The target is a MerR family transcriptional regulator.

Target sequence: METTDFISIERISTHYNIPISFIQNLNEYDLVQFIEVEETVCIYKTEIKEIEKMMRLHYELDINMEGLDAIFNLLNKVDSLKQEVVTLQNKLRLLGDL

Starting binder sequence: SLEEEAEEIVEEIAAEMDPEERERQLRLFRQAKERPGDEQAIKLGFVFLAALIFAGGKDESDPEIAAQLKRTREVLGDEEFDTVERLIRN

Modelled complex:
């Protein structure tokens, strides 16, 4: 179970050689969601890719937690707008065919 | 200054948003400047511009977009710029 769907934050800290406090700070800013499995704090493995982006921005570019929050809010908005444009383009194409 | 340039970038990006989203983005940017300076605000402004270009699918053959990317690379440096590009495109 633990090795298939989720991973403990201690294991993430060891694998990436980053402090557990960094991962805890991500959770404080709602950038990652913790789950508790048998009294162990874990995250879903599907969130690891986003955690990798956040740690690289933090350690390589010196972006603080508020900055990570701002960046990922911007990226989410851009993605939403891109999806809206695709949806509207598809609707216009269908109307033009009719 | 670079800090003023970065703030203008964030304000211009936010101006294209509805009023509620604009206020949210400006608040997040101000909170991210908790250190005095200059280096965090500058970095965030140019990272925001790069993110808009790369994630937003802007036409990089457009001379204005190309100039913005060149300026961004000059400010961030090659290594940090390449990191941002890779992270946002993937």
């Amino acid at each position: 179970m633990e090795t298939t769907d989720f991973i403990s934050i201690e294991r993430i800290s060891t694998h990436y050689n980053i402090p557990i406090s960094f991962i805890q700070n991500l959770n404080e800013y709602d950038l990652v969601q913790f789950i508790e499995v048998e009294e162990t704090v874990c995250i879903y493995k599907t969130e690891i890719k986003e955690i990798e982006k956040m740690m690289r921005l933090h350690y390589e570019l010196d972006i603080n937690m508020e900055g990570l929050d701002a960046i990922f809010n911007l990226l989410n908005k851009v993605d939403s707008l891109k999806q809206e444009v695709v949806t509207l383009q598809n609707k216009l194409r269908l109307l033009g065919d009719l | 200054s670079l800090e003023e340039e970065a703030e203008e970038i964030v304000e211009e990006i936010a101006a294209e948003m509805d009023p509620e989203e604009r206020e949210r983005q400006l608040r997040l940017f101000r909170q991210a400047k908790e250190r005095p300076g200059d280096e965090q605000a500058i970095k965030l402004g140019f990272v925001f511009l790069a993110a808009l270009i790369f994630a937003g699918g802007k036409d990089e053959s457009d001379p204005e977009i190309a100039a913005q990317l060149k300026r961004t690379r000059e400010v961030l440096g090659d290594e940090e710029f390449d990191t941002v590009e890779r992270l946002i495109r993937n």

All structures and binding outcomes here are computed predictions, not laboratory measurements.

## Variant 1: position 55

The first change is leucine in place of Ala55, a helix 3 residue of the binder that rests against target Val78 and hydrogen-bonds through its backbone to target Lys82. The predicted verdict is an impaired binder. No reliable bound arrangement emerges, perhaps because leucine needs more room than the site offers. The starting sequence remains the working design.

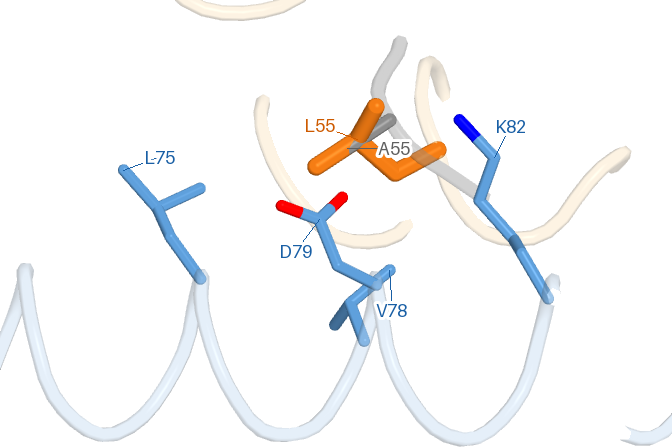
Leucine (orange) in place of Ala55 (gray), with target Leu75, Val78, Asp79 and Lys82 (blue). Only one of the repeated predictions is pictured each time, with dashes for its possible hydrogen bonds; only those that persist from model to model count as bonds in the text.

## Variant 2: position 28

Next comes arginine in place of Leu28, which lies on binder helix 2 against target Ala70 and Asn73. If this change were made, binding would probably be compromised. The complex cannot be modelled with confidence; one possibility is that the new charge sits poorly beside binder Arg24, a turn away. Leu28 stays.

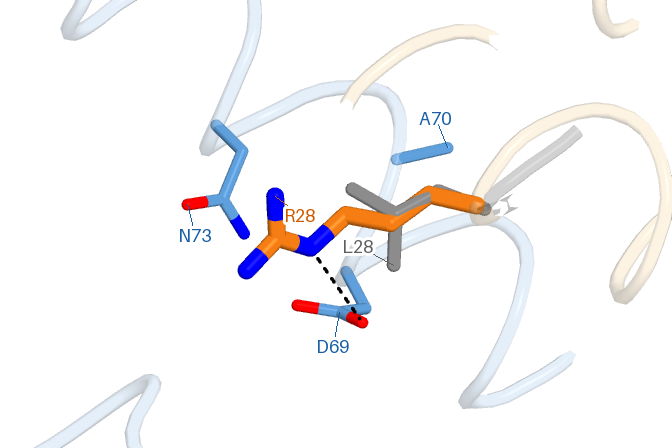
Arginine in place of Leu28, with target Asp69, Ala70 and Asn73.

## Variant 3: position 48

This variant has leucine in place of Phe48, whose ring reaches from binder helix 3 to target Ala70, Ile71 and Leu74. The predicted strength of binding grows greatly. Leucine still touches Ile71 and Leu74, while binder Gln25 gains a hydrogen bond to the target's Ala70 backbone and binder Val47 meets target Ile63. The smaller side chain probably lets both helices settle more closely. This becomes the working design.

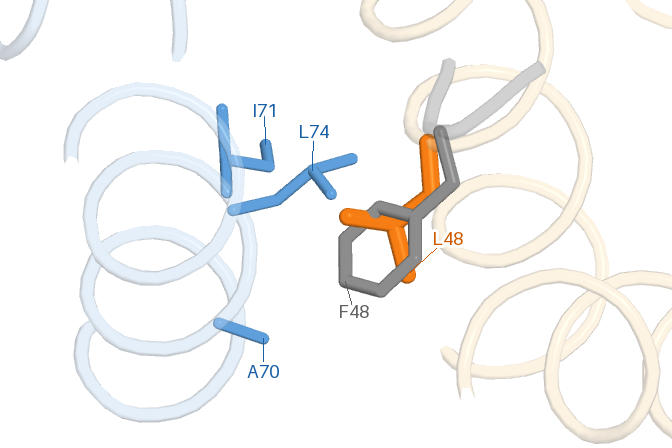
Leucine in place of Phe48, with target Ala70, Ile71 and Leu74.

## Variant 4: positions 21, 28 and 87

Three changes come together: aspartate in place of Glu21, arginine in place of Leu28 and isoleucine in place of Leu87. Glu21 touches target Lys77, Leu28 touches target Asp69, Ala70 and Asn73, and Leu87, on helix 5, touches target Lys53, Arg56 and Leu57.

The computed verdict is a roughly equivalent binder. The new aspartate forms a salt bridge with target Lys77, and the arginine pairs with target Asp69 and hydrogen-bonds to Asn73. Binder Arg24 and Gln25 lose their own bonds to Asn73, so gains and losses may cancel. None of the changes is kept.

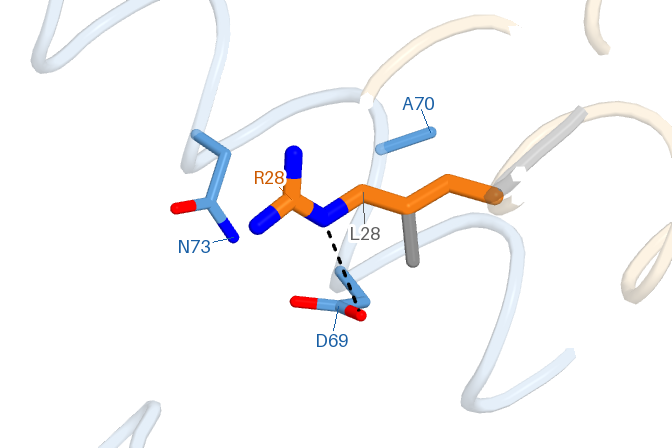
Arginine in place of Leu28, with target Asp69, Ala70 and Asn73.

## Variant 5: position 28

Arginine in place of Leu28 now appears alone in the Leu48 design, where the old side chain meets target Asp69, Ala70 and Asn73. With this change, binding would probably be severely compromised. There is no dependable structure to inspect, but binder Arg24 already engages Asp69 and Asn73, and the two arginines may compete. The working design stands.

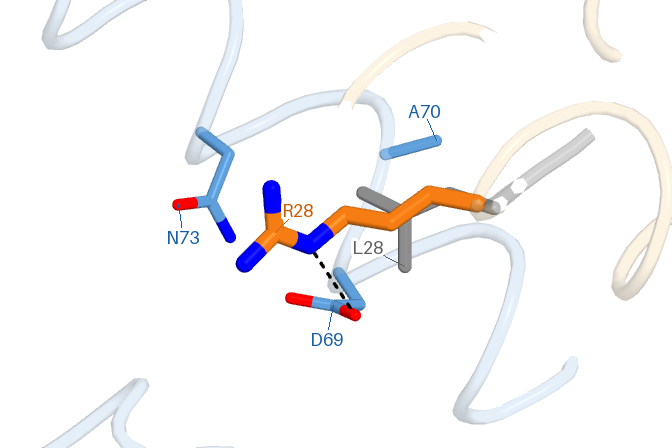
Arginine in place of Leu28, beside target Asp69, Ala70 and Asn73.

## Variant 6: position 32

Here the binder has glutamine in place of Ala32, a helix 2 residue lying against target Glu66. Predicted binding weakens. Glutamine hydrogen-bonds to target Asn64, but binder Gln25 and Leu28 lose interactions with target Asn73. The longer side chain may displace the helix, costing more than its new bond supplies. Ala32 is retained.

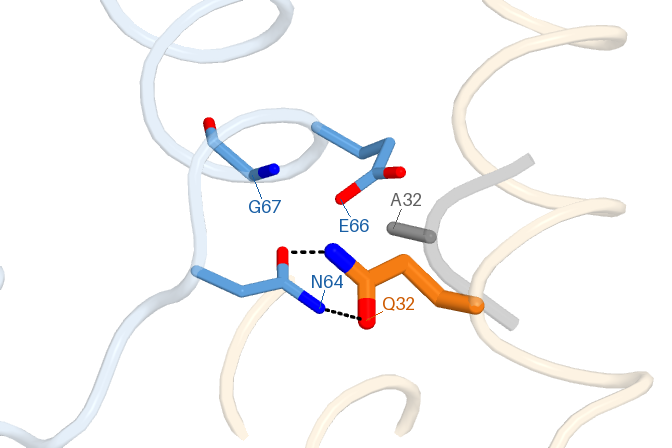
Glutamine in place of Ala32, with target Asn64, Glu66 and Gly67.

## Variant 7: position 88

Valine in place of Ile88 shortens a helix 5 side chain that only grazes target Leu75. The prediction is an impaired binder. Valine grazes the same residue, and binder Lys43 takes over from Val47 against target Ile63. These small shifts do not explain the result. Ile88 stays.

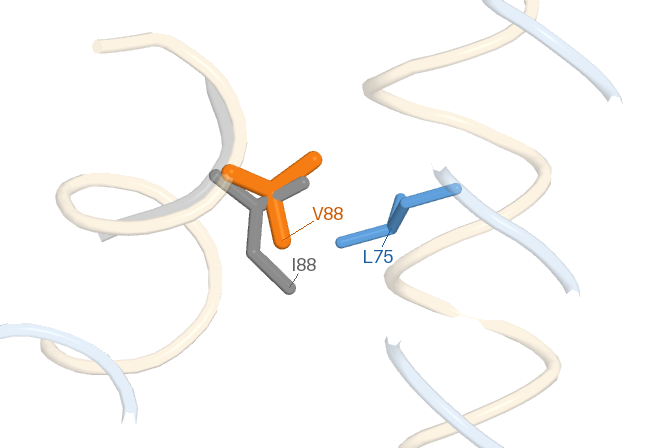
Valine in place of Ile88, with target Leu75.

## Variant 8: position 25

The change is glycine in place of Gln25, which hydrogen-bonds from helix 2 to target Asn73 and the backbone of target Ala70. If it were made, binding would be expected to suffer greatly. The binder finds no convincing placement. Glycine has no side chain to make those bonds and may also loosen the helix. The working design keeps Gln25.

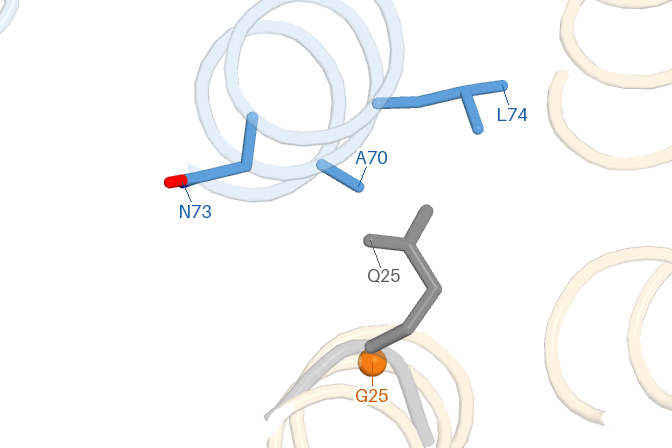
Glycine in place of Gln25, with target Ala70, Asn73 and Leu74.

## Variant 9: positions 21, 24 and 28

This variant combines aspartate in place of Glu21, glutamine in place of Arg24 and arginine in place of Leu28. Beforehand, Glu21 touches target Lys77, Arg24 bonds to target Asp69 and Asn73, and Leu28 lies against both of those and target Ala70.

The modelled strength of binding grows. Binder Asp21 forms a salt bridge with target Lys77. Binder Gln24 makes no lasting contact, while Arg28 assumes the salt bridge to target Asp69 and the hydrogen bond to Asn73. Binder Gln25 loses its Asn73 bond but, along with Leu48, settles against target Ala70. Removing Arg24 plausibly frees the site for Arg28, although no variant tests that change alone. All three enter the working design.

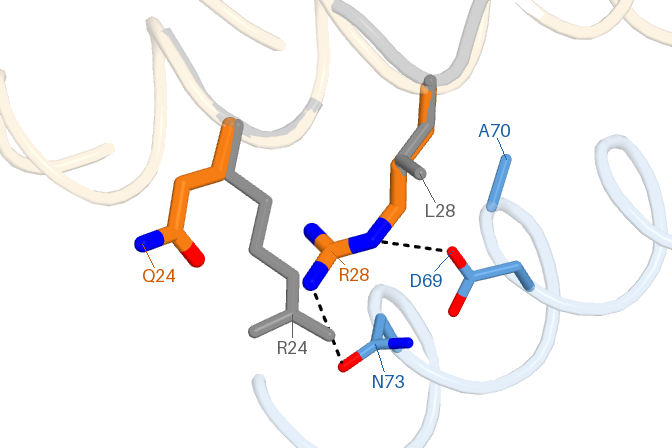
Arginine in place of Leu28 and glutamine in place of Arg24, with target Asp69, Ala70 and Asn73.

## Variant 10: positions 32, 47 and 58

The changes are serine in place of Ala32, isoleucine in place of Val47 and glycine in place of Lys58. Ala32 touches target Glu66 and bonds through its backbone to target Asn64. Val47 meets target Ile63 and Ile71, while Lys58, in a loop, has no regular target partner.

The predicted verdict is a greatly impaired binder. Serine lacks the Asn64 bond, isoleucine keeps valine's partners, and glycine makes no stable contact. Also lost are binder Arg35's salt bridge to target Glu66 and the packing of binder Ile13 and Gln25 against target Leu74 and Ala70, respectively. Helix 2 may have shifted, but no single change can be blamed. All are dropped.

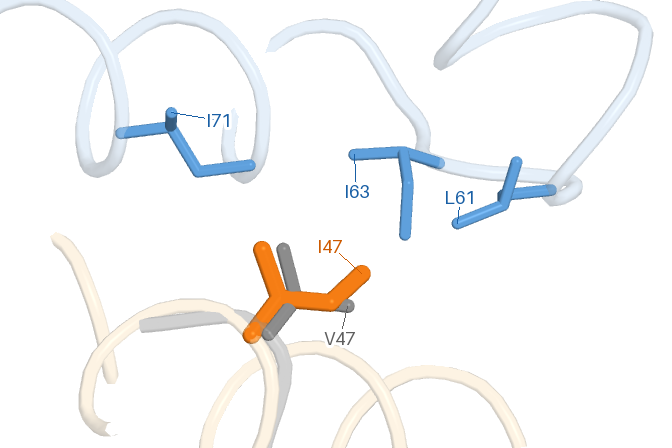
Isoleucine in place of Val47, with target Leu61, Ile63 and Ile71.

## Variant 11: position 87

Isoleucine in place of Leu87 is now tested alone. The leucine lies against target Lys53, Arg56 and Leu57, with a backbone hydrogen bond to Lys53. With this change, binding would probably be about the same. Isoleucine loses the bond but keeps those neighbours, suggesting that either hydrophobic shape serves. Leu87 remains.

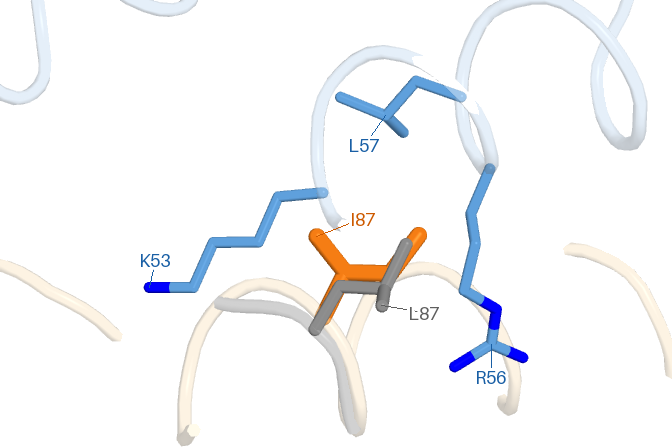
Isoleucine in place of Leu87, with target Lys53, Arg56 and Leu57.

## Variant 12: positions 43, 51 and 56

Binder helix 3 receives valine in place of Lys43, tyrosine in place of Ala51 and aspartate in place of Gly56. Lys43 rests on target Leu61 and hydrogen-bonds to its backbone. Ala51 brushes target Leu75, and Gly56 just reaches target Val78 and Lys82.

The predicted strength of binding shrinks sharply, and no trustworthy complex results. Loss of the lysine's bond or crowding at the two small positions could be responsible. The working design is unchanged.

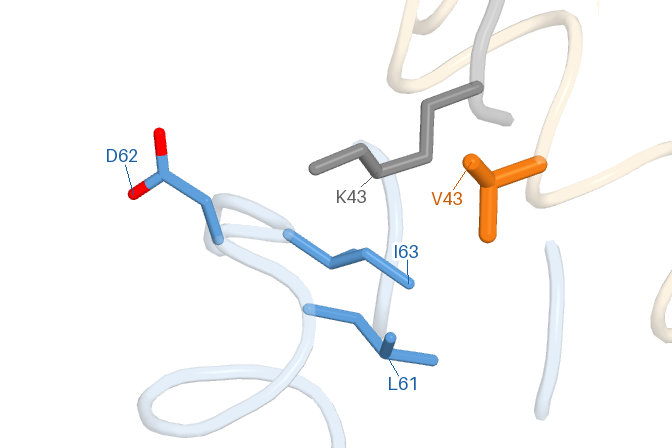
Valine in place of Lys43, with target Leu61, Asp62 and Ile63.

## Variant 13: position 43

Methionine in place of Lys43 alters only the residue that bonds to the backbone of target Leu61. The computed verdict is a much poorer binder, with no well-defined position on the target. Methionine offers a similarly long side chain but cannot donate that hydrogen bond, which suggests that lysine's charged tip matters. Lys43 stays.

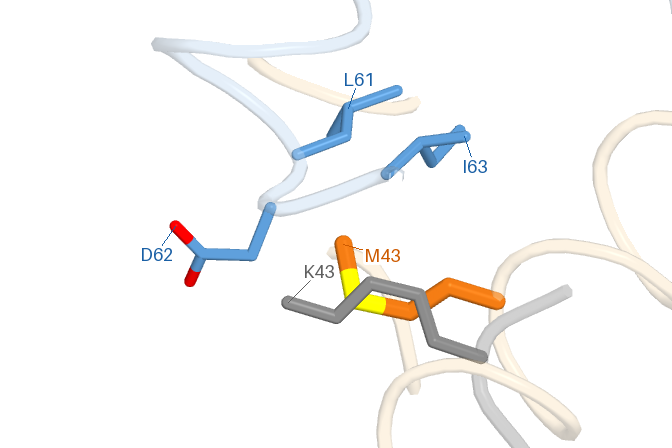
Methionine in place of Lys43, with target Leu61, Asp62 and Ile63.

## Variant 14: position 36

This variant has glycine in place of Pro36, a helix 2 residue without a consistent target contact. If the change were made, binding would probably improve. Glycine lightly touches target Asn64, binder Leu44 gains contact with target Ala70, and binder Ile13 leaves target Leu74. The benefit may be indirect, with removal of the rigid proline letting the backbone adjust. Gly36 joins the working design.

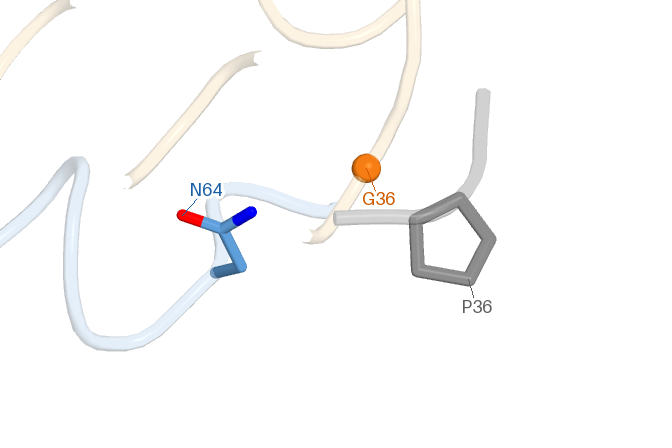
Glycine in place of Pro36, with target Asn64.

## Variant 15: positions 32, 48 and 80

Here the binder carries phenylalanine in place of Ala32, phenylalanine in place of Leu48 and aspartate in place of Glu80. Ala32 contacts target Asn64 and Glu66, Leu48 covers target Ala70, Ile71 and Leu74, and Glu80, on helix 5, touches target Leu61.

Predicted binding strength falls steeply. Binder Phe32 spreads over target Asn64, Glu66 and Gly67 but loses the backbone bond to Asn64; the other two positions keep their partners. Binder Gln25 loses its hold on target Ala70, as does Gln31 on target Glu66. The rings may push helix 2 away, consistent with variants 3 and 6, though the effects cannot be separated here. None is carried forward.

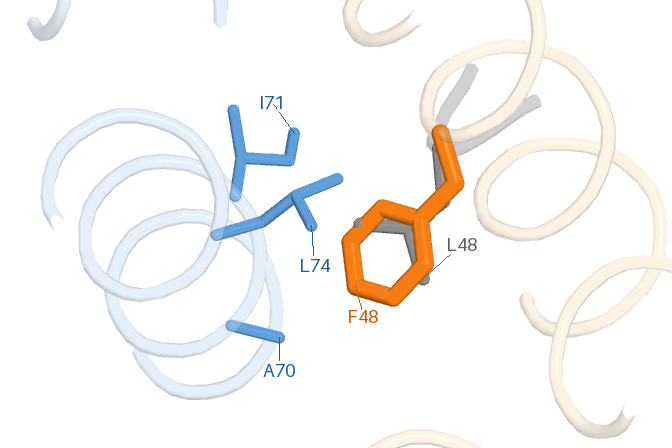
Phenylalanine in place of Leu48, with target Ala70, Ile71 and Leu74.

## Variant 16: position 40

The change is asparagine in place of Gln40, which sits on helix 3 against target Ile63 and Asn64 and hydrogen-bonds to the backbones of target Asp62 and Asn64. The prediction is an essentially equivalent binder. Yet asparagine only skims Asp62, and binder Leu44 parts from target Ala70, so the contacts do not explain the tolerance. Gln40 is kept.

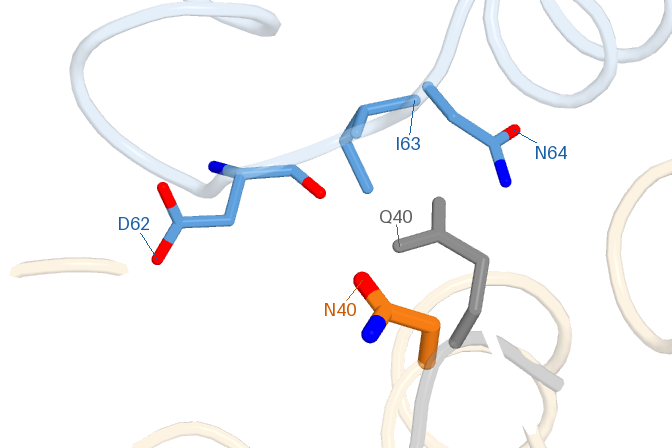
Asparagine in place of Gln40, with target Asp62, Ile63 and Asn64.

## The resulting design

Variant 14 ranks best overall and is predicted to bind far better than the start, with a confidently modelled interface. It carries Asp21, Gln24, Arg28, Gly36 and Leu48.

Final binder sequence: SLEEEAEEIVEEIAAEMDPEDREQQLRRFRQAKERGGDEQAIKLGFVLLAALIFAGGKDESDPEIAAQLKRTREVLGDEEFDTVERLIRN

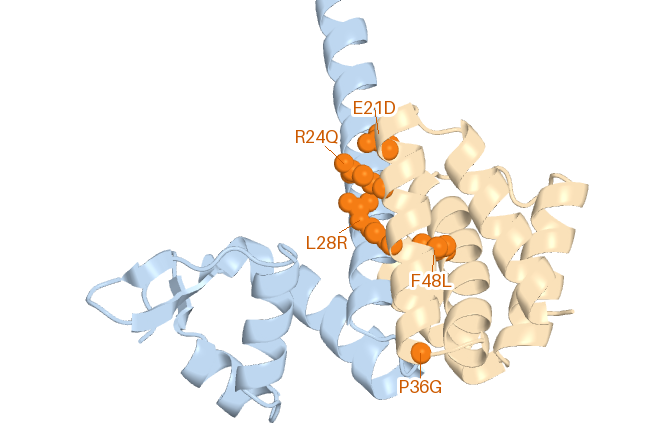
The final complex, with the target pale blue, the binder pale orange and side chains that differ from the start as orange spheres.

## What this target wants

The predictions favor moderately sized aliphatic side chains at the centre: binder Leu44, Val47 and Leu48 cover the target patch formed by Gly67, Ala70, Ile71 and Leu74. On helix 5, leucine or isoleucine serves at position 87, while position 88 prefers isoleucine to valine.

Around this centre, they favor side chains that donate hydrogen bonds to the target's backbone, notably binder Gln25 to target Ala70 and binder Lys43 to target Leu61. Binder position 40 accepts glutamine or asparagine. Binder Asp21 and Arg28 complement target Lys77 and Asp69, and are favored as a set with Gln24. Glycine is preferred to proline at binder position 36.

The predictions argue against enlarging binder Ala32 or Ala55, placing phenylalanine at position 48, removing the polar tips of Gln25 or Lys43, and adding Arg28 alone beside Arg24.